Sequence changes at the interface between a designed minibinder and an imm11 family protein

The target was an imm11 family protein from Corallococcus, and the sequence used may represent one domain of it. The binder was a minibinder of 91 residues.

Target sequence: MNAPYPMSPQWPDRRALYDFQSNTLSLLIISRRCRDVLESGHHANIEFLPVTLLDHRGKVASPSYFIANIQGAVDCMDLERSIFRPEPLKPSTFASCSRLVLRDDRIPEDVELFRLSNGPTTYILKQSLKERLEAAGIQGAAFIPEHEYNSALY
Starting binder sequence: MSKSDSYYGKKKFKFDGIDFEALVLYNRKKETLELELKTKDGYINKFLLSKEYEEGKLEHRWDVKGEFLTLLIRYKKRAILMTIKLKEVKN

Predicted complex (target, then binder):
Amino acid sequence: MNAPYPMSPQWPDRRALYDFQSNTLSLLIISRRCRDVLESGHHANIEFLPVTLLDHRGKVASPSYFIANIQGAVDCMDLERSIFRPEPLKPSTFASCSRLVLRDDRIPEDVELFRLSNGPTTYILKQSLKERLEAAGIQGAAFIPEHEYNSALY
Amino acid sequence: MSKSDSYYGKKKFKFDGIDFEALVLYNRKKETLELELKTKDGYINKFLLSKEYEEGKLEHRWDVKGEFLTLLIRYKKRAILMTIKLKEVKN
């Protein structure tokens, strides 16, 4: 089974650059080698935009990063088995989710990394991509088993 | 002075009990795109974003989470991203 994994960004204590670069905009900011791993599988739903990272003095820290812009979202949240608090102004999305249950039959076979429609800043990757990222030593994000997901913790 | 500059947006936030005001602007005299962080005590930090930006339309997004502020600037087919650790601004 190609299990889905919610992604959690890491917030480093140091200024080192990671392959998934943390940010306050809920963007996927990735290194070239992370992009190469994504491109080795299904990625038709991903647009890559080059981005230059600046350090705190305005100097270039790296000219070779990308925004991985995930097109669309997948409506695969099991609303009856999940435990969540809806957003007051947009109740089709959650403000918080303490138990995430996904419906595998609603996840397309031809994507490996996608947004959750009910949590549009929630990124989910399939186990096949997770394993390739880990084999390549990609750092900067945690991949959470579905049954351990809690939006308040990540 | 602020009359000759172009302003693209302002965001107020609080960190460590201190009120901050972040402002993205184009300084026409220096011909630079800049980020200013001002505290309520009047202390101002300026960050150079670009010397190559020509004044015009740009897209910008920023937000604060915890002790971090991320700014994204996009214009034409280029993008610049900067993350600032707010406790270091108070130095």
């Amino acid at each position: 089974m190609n299990a889905p994994y919610p992604m959690s960004p890491q917030w480093p204590d140091r200024r080192a650059l990671y392959d998934f670069q943390s940010n306050t905009l809920s963007l996927l900011i990735i290194s070239r080698r992370c992009r190469d791993v994504l491109e080795s599988g299904h990625h038709a739903n991903i647009e890559f935009l080059p981005v230059t990272l600046l350090d705190h003095r305005g100097k270039v820290a790296s000219p070779s990063y990308f925004i991985a812009n995930i097109q669309g979202a997948v409506d695969c949240m099991d609303l009856e088995r999940s435990i969540f608090r809806p957003e007051p102004l947009k109740p089709s999305t959650f403000a918080s989710c303490s138990r995430l249950v996904l419906r595998d039959d609603r996840i397309p076979e031809d994507v490996e990394l996608f947004r959750l429609s009910n949590g549009p800043t929630t990124y989910i990757l399939k186990q096949s991509l997770k394993e390739r990222l880990e084999a390549a030593g990609i750092q900067g994000a945690a991949f959470i088993p579905e049954h351990e997901y809690n939006s308040a913790l990540y | 002075m602020s009359k000759s500059d172009s302003y693209y947006g302002k965001k107020k936030f609080k960190f460590d009990g201190i009120d901050f005001e972040a402002l993205v602007l184009y300084n026409r005299k220096k011909e630079t795109l800049e980020l200013e962080l001002k505290t309520k005590d009047g202390y101002i930090n300026k960050f150079l974003l670009s010397k190559e930006y020509e004044e015009g339309k740009l897209e910008h997004r920023w937000d604060v989470k915890g002790e971090f502020l991320t700014l994204l600037i996009r214009y034409k087919k280029r993008a610049i991203l900067m993350t600032i650790k707010l406790k270091e601004v108070k130095n």

The structures and the binding outcomes were all computed, and none has been tested by experiment. The targeted surface combined a strand, Leu49 to Leu54, with a hydrophobic patch that included Leu25, Leu27, Ile29, Leu53 and Ile67. Polar loop residues lay around it, notably Asn23, Thr24, Asp55 and His56. In the starting model, binder strand 8 ran alongside the target strand, with Ala79 and Leu81 forming backbone hydrogen bonds to it. Binder strands 6 and 7 covered the loop around Thr24 and part of the patch. Each candidate was compared with the reference, meaning the best design so far, and replaced it only if it was predicted to be better.

The first candidate carried p.Leu72Phe + p.Leu81Phe, in binder strands 7 and 8. It was predicted to destabilize the complex, and the starting design remained the reference. Leu72 had touched target Ile67, and Phe72 also reached Leu27. Leu81 had covered Ile29 and Leu53; Phe81 kept these contacts and the backbone pairing, and added Asn23 and Leu27. Elsewhere, binder Thr70 lost a hydrogen bond to the Thr24 side chain. That loss may have contributed, but the wider hydrophobic contact would not by itself suggest a weaker complex.

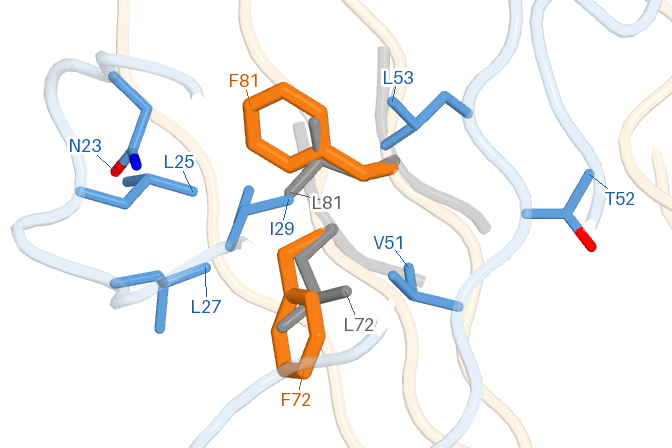
Close-up of p.Leu72Phe and p.Leu81Phe, with the old side chains in gray, the new ones in orange and target residues including Leu27, Ile29 and Leu53 in blue. Dashes in these pictures mark polar contacts in a single prediction; the text goes by what most predictions agree on, which may be fewer bonds.

The next candidate combined p.Leu48Met + p.Arg61Glu + p.Ile80Val. It underperformed the reference in silico. Residue 48, in strand 4, stayed at the margin near target Leu54 and Gly58, and Val80 kept the contact that Ile80 had made with Leu54. The clearest change was at residue 61 in strand 6, where Arg had hydrogen-bonded to the backbone of target Leu25. Glu touched Leu25 without that bond, so the reversal of charge was probably unfavorable.

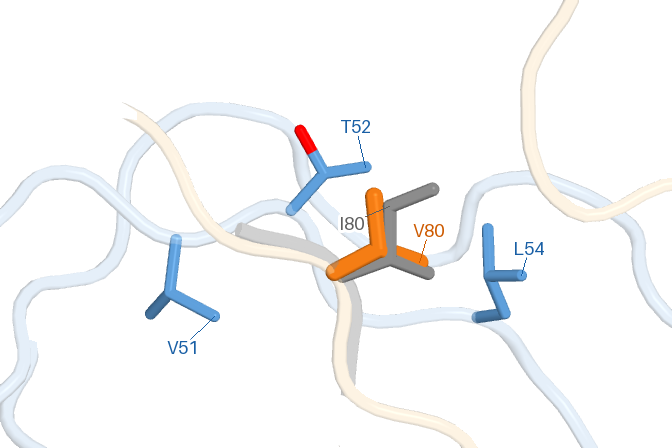
Close-up of p.Ile80Val beside target residues Val51, Thr52 and Leu54.

A further candidate carried p.Leu48Phe + p.Leu49Val + p.Thr70Glu. Its predicted affinity increased, and it became the reference. The strand 4 residues, peripheral before, made no steady contact afterwards. In strand 7, Thr70 had bonded to target Thr24 through both its backbone and its side chain. Glu70 lost the backbone bond but kept side-chain hydrogen bonds to Thr24, along with contacts to Asn23 and Leu25. The binder also shifted, so that Lys11 bonded to the backbone of Asp55 and His56 and Phe13 met Leu54. These new strand 1 contacts plausibly helped, though no single mutation can be credited.

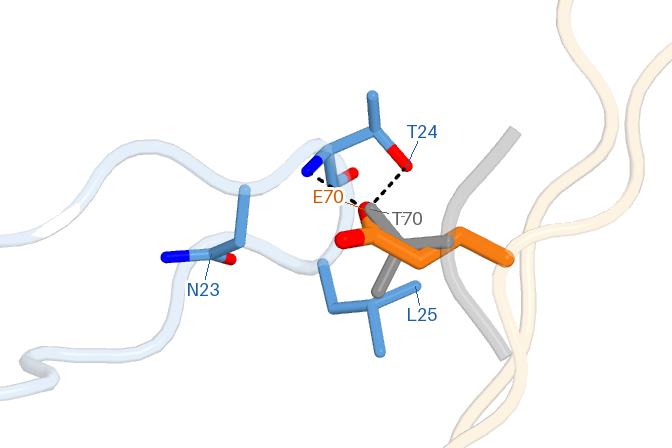
Close-up of p.Thr70Glu with target residues Asn23, Thr24 and Leu25.

The mutations p.Phe20Tyr + p.Glu67Asp + p.Leu81Phe were then combined. The predicted effect was strongly negative. Residues 20 and 67 had no steady target contact before or after. Leu81 now touched Leu53 in the reference, and Phe81 extended this to Asn23, Leu25 and Ile29 with its backbone pairing intact. However, the binder shifted, and the contacts of Lys11 and Phe13 with the target were lost. Their loss may account for the decline, but the contacts do not show what caused the shift.

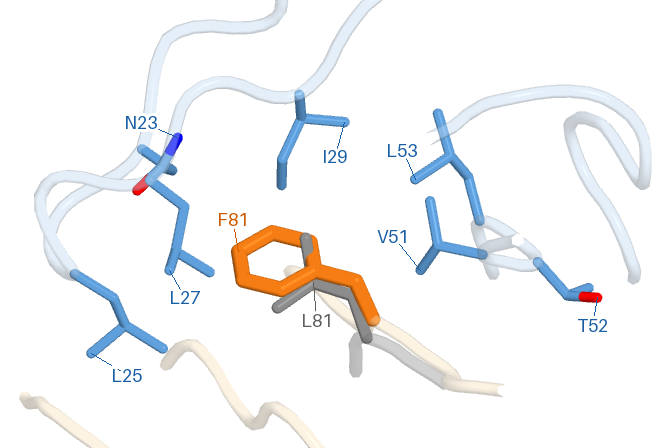
Close-up of p.Leu81Phe with target residues including Asn23, Leu25, Ile29 and Leu53.

The candidate p.Lys11Gln + p.Leu81Phe followed. It was expected to be a weaker binder than the reference. Phe81 again spread over Asn23, Leu25, Ile29 and Leu53. In strand 1, Lys11 had hydrogen-bonded to the backbone of target Asp55 and His56, whereas Gln11 merely rested against Gly58. Binder Arg74 also lost a salt bridge with Glu47. The loss of polar contacts probably outweighed the hydrophobic gain.

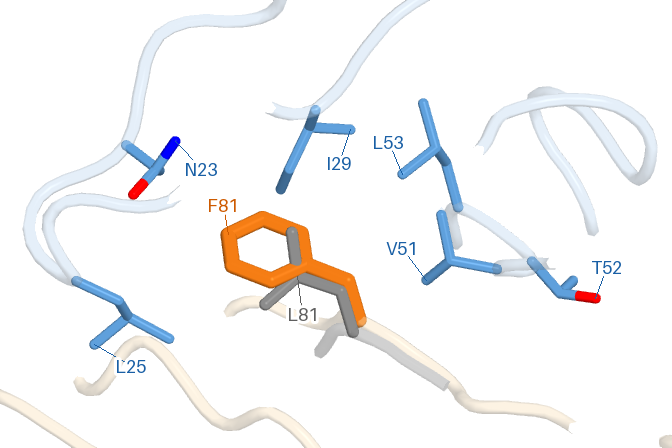
Close-up of p.Leu81Phe with target residues including Asn23, Leu25, Ile29 and Leu53.

Another candidate joined p.Lys11Gln + p.Leu72Phe + p.Leu81Phe. Its predicted affinity was essentially unchanged, and the reference was retained. Here Gln11 kept the hydrogen bonds to the backbone of Asp55 and His56. Phe72 added Leu27 and Leu49 to the existing contact with Ile67, and Phe81 covered Asn23, Leu25, Leu27, Ile29 and Leu53. This candidate differed from the previous one only by p.Leu72Phe, so an aromatic residue at 72 appeared favorable in that setting, perhaps because of its larger hydrophobic surface.

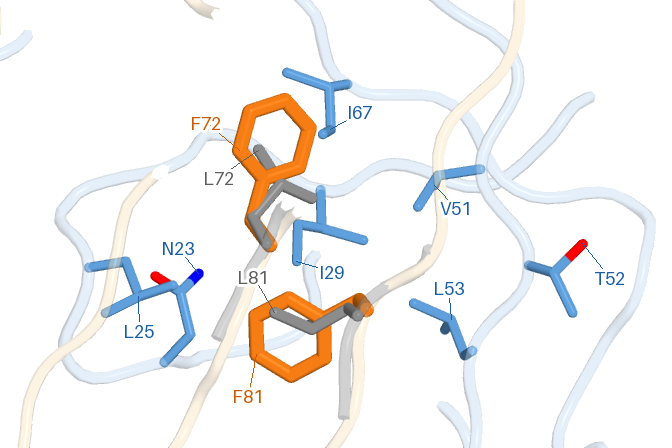
Close-up of p.Leu72Phe and p.Leu81Phe with target residues including Leu25, Ile29, Leu53 and Ile67.

In the candidate p.Glu70Thr + p.Leu72Phe, residue 70 returned to its starting identity. The complex was predicted to be strongly destabilized. Thr70 regained its backbone hydrogen bond to target Thr24 and kept side-chain bonds there, while Phe72 touched only Ile67, as Leu72 had. The binder shifted, and Lys11 and Phe13 lost their contacts with Asp55, His56 and Leu54. Since the bonding to Thr24 was preserved, the lost strand 1 contacts are the likelier explanation.

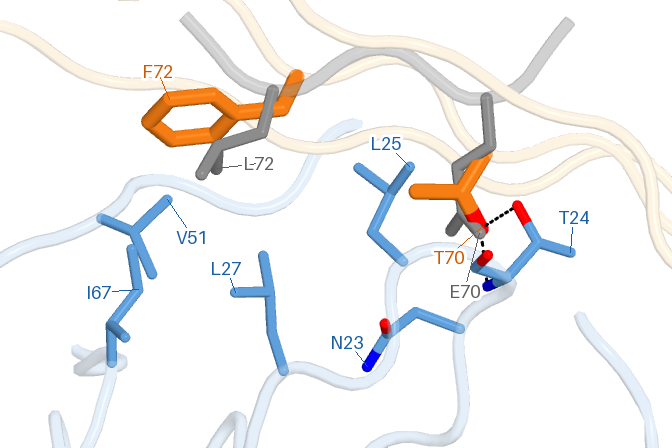
Close-up of p.Glu70Thr and p.Leu72Phe with target residues including Asn23, Thr24, Leu27 and Ile67.

The combination p.Tyr53Val + p.Arg61Gln + p.Lys77Phe was examined next. It fell far below the reference in silico, and the model could not place the binder reliably on the target. In the reference, Tyr53 in strand 5 lay against target Arg115, Arg61 hydrogen-bonded to the backbone of Leu25, and Lys77 sat in a loop near Leu49 and Pro50. No new contacts can be described with confidence. Losing the aromatic ring beside Arg115 or the positive charge at 61 may have contributed.

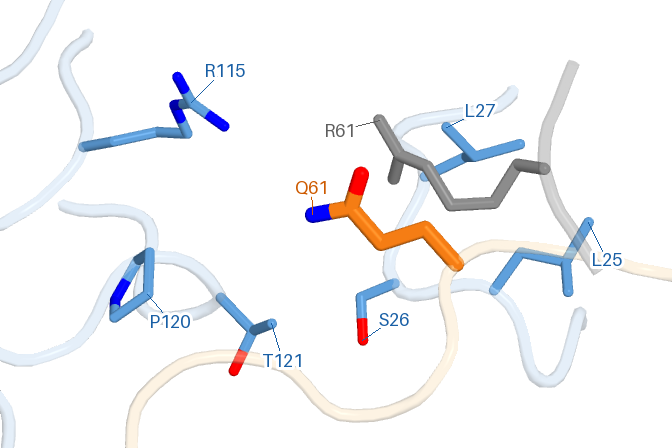
Close-up of p.Arg61Gln laid onto the pose of the earlier design, with target residues including Leu25, Ser26, Leu27 and Arg115.

The candidate p.Lys11Gln + p.Leu72Phe left Leu81 in place. It was predicted to stabilize the complex and became the new reference. Gln11 kept a hydrogen bond to the backbone of Asp55, gave up the one to His56 and touched Leu54. Phe72 covered Leu27 as well as Ile67. Nearby, Phe68 met His56, and Thr83 gained backbone pairing with Leu54. The broader hydrophobic cover from Phe72 probably helped. The same pair with p.Leu81Phe had only matched the earlier reference, so Leu81 seemed preferable in that background.

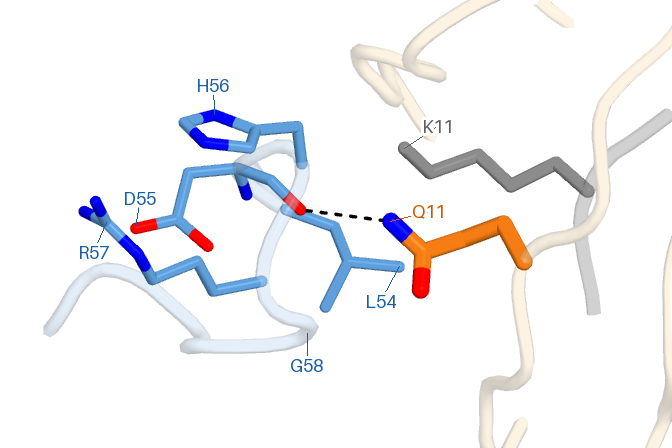
Close-up of p.Lys11Gln with target residues including Leu54, Asp55, His56 and Gly58.

The mutations p.Arg61Met + p.Glu70Thr + p.Leu81Phe were introduced together. Predicted affinity decreased sharply. Met61 kept the contacts with Leu25 and Leu27 but lost the hydrogen bond to the Leu25 backbone. Thr70 kept a bond to the Thr24 side chain and lost the one to its backbone. Phe81 gained the wide hydrophobic contact seen before, yet Gln11 lost its bond to Asp55. The accumulated loss of polar contacts is a reasonable explanation.

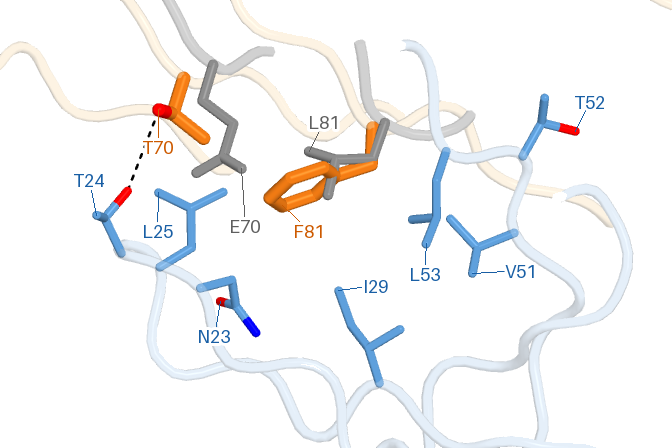
Close-up of p.Glu70Thr and p.Leu81Phe with target residues including Asn23, Thr24, Leu25, Ile29 and Leu53.

A more conservative set, p.Lys12Arg + p.Arg61Lys + p.Leu81Ile, came next. This candidate was predicted to be a weaker binder. Residue 12, in strand 1, remained marginal. Lys61 preserved the hydrogen bond to the Leu25 backbone but no longer touched Leu27. Ile81 kept its backbone pairing and touched Ile29, Val51 and Leu53. The contacts do not clearly explain the decline.

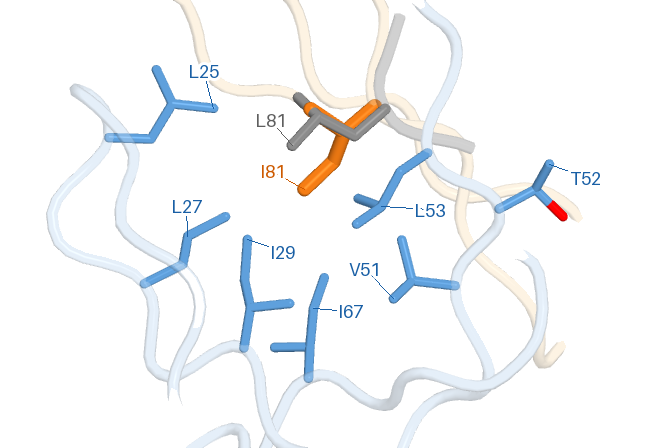
Close-up of p.Leu81Ile with target residues including Ile29, Val51, Leu53 and Ile67.

The next candidate contained p.Lys57Asp + p.His60Leu + p.Leu81Phe. It outperformed the reference in silico and took its place. Residues 57 and 60, in a loop and in strand 6, made no steady target contact before or after. Phe81 extended the contact from Leu53 to Asn23, Leu25, Leu27 and Ile29, and kept its backbone pairing. Asp63 and Glu70 also met Thr24, and Lys65 met Trp11, although a salt bridge between Glu55 and Arg115 was lost. The large aromatic side chain at 81 probably contributed, but its effect was not separated from the other mutations.

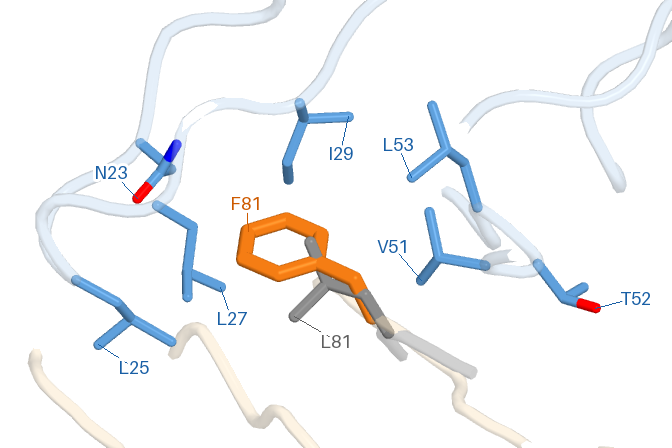
Close-up of p.Leu81Phe with target residues including Asn23, Leu25, Leu27, Ile29 and Leu53.

The candidate p.Phe81Leu + p.Met82Lys returned residue 81 to Leu. The predicted effect was strongly negative. Leu81 retained Leu53 and the backbone pairing but lost Asn23, Leu25, Leu27 and Ile29. Lys82, also in strand 8, still touched Leu54 and gained a hydrogen bond to the Asp55 backbone, while Gln11 lost its own bond there. The reduced hydrophobic cover at 81 may explain part of the decline.

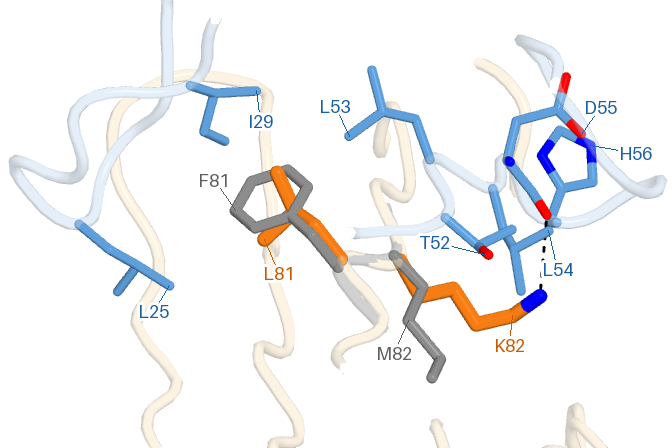
Close-up of p.Phe81Leu and p.Met82Lys with target residues including Leu25, Ile29, Leu53, Leu54 and Asp55.

The mutations p.Phe68Tyr + p.Phe72Met + p.Lys77Arg were tried together. The candidate was expected to be a much weaker binder. Tyr68, in strand 7, lost the contact that Phe68 had made with His56. Met72 still touched Leu27 and Ile67, and Arg77 only approached Leu49 and Pro50. The binder shifted, and Lys65 lost Trp11. Loss of the aromatic ring at 72 may have mattered, although the listed contacts there were unchanged.

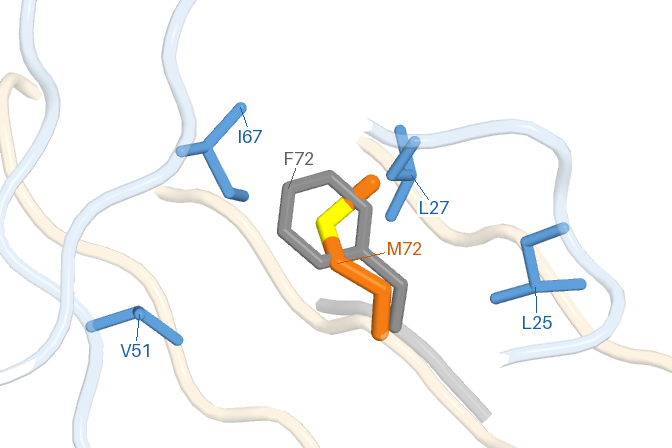
Close-up of p.Phe72Met with target residues Leu25, Leu27, Val51 and Ile67.

The last candidate carried p.Asp63Asn + p.Phe72Trp + p.Phe81Trp. It underperformed the reference by a wide margin in silico. Asn63, in strand 6, gained a hydrogen bond to Thr24, and Trp72 kept Leu27 and Ile67. Trp81 held Asn23, Ile29, Leu53 and the backbone pairing but lost Leu25 and Leu27. Gln11 moved from Leu54 to Gly58, and Lys65 lost Trp11. The bulkier Trp side chains may have fitted this surface less well.

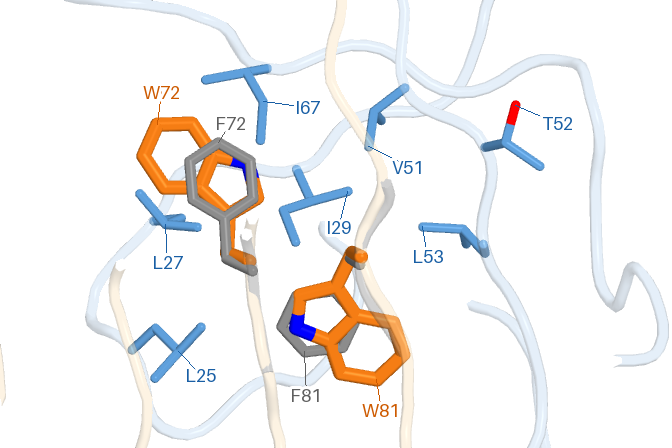
Close-up of p.Phe72Trp and p.Phe81Trp with target residues including Leu25, Leu27, Ile29, Leu53 and Ile67.

The best design was therefore the one that had introduced p.Lys57Asp + p.His60Leu + p.Leu81Phe, on top of the earlier accepted mutations. It was predicted to be a far stronger binder than the starting design.

Best binder sequence: MSKSDSYYGKQKFKFDGIDFEALVLYNRKKETLELELKTKDGYINKFFVSKEYEEGDLELRWDVKGEFLELFIRYKKRAIFMTIKLKEVKN

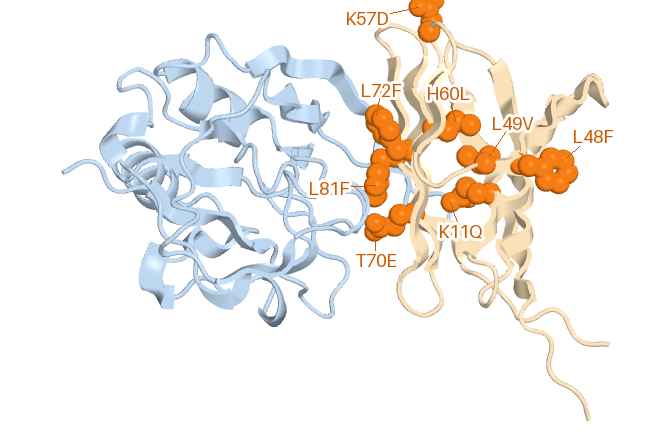
The whole complex, with the target in pale blue, the binder in pale orange and the side chains that differ from the starting design as orange spheres.

Taken together, the predictions favor a binder that pairs its strand 8 with the target strand around Thr52 and Leu54 and places hydrophobic side chains over the adjacent patch. Phe at 72 suited Leu27 and Ile67, and the candidates with Met or Trp there fell well behind. Phe at 81 belonged to the best design, but it had also appeared in weaker candidates, so its value seemed to depend on the surrounding sequence. Leu, Ile and Trp at 81 did not improve on the designs in which they were introduced, always alongside other mutations.

Around this patch, the target appears to want polar partners. Glu at 70 served Thr24 well, and both candidates that restored Thr fared much worse. A polar residue at 11, either Lys or Gln, was useful when it bonded to the Asp55 backbone. Arg at 61 is best kept: Glu, Gln, Met and Lys all occurred in weaker candidates, even though Lys preserved the hydrogen bond. Phe at 68 is also a prudent choice beside His56. The predictions advise against giving up these polar contacts for extra hydrophobic surface, and against judging a mutation by its local contacts alone, because shifts of the whole binder often accompanied the largest losses. Most mutations were tested in combination, so these preferences remain provisional.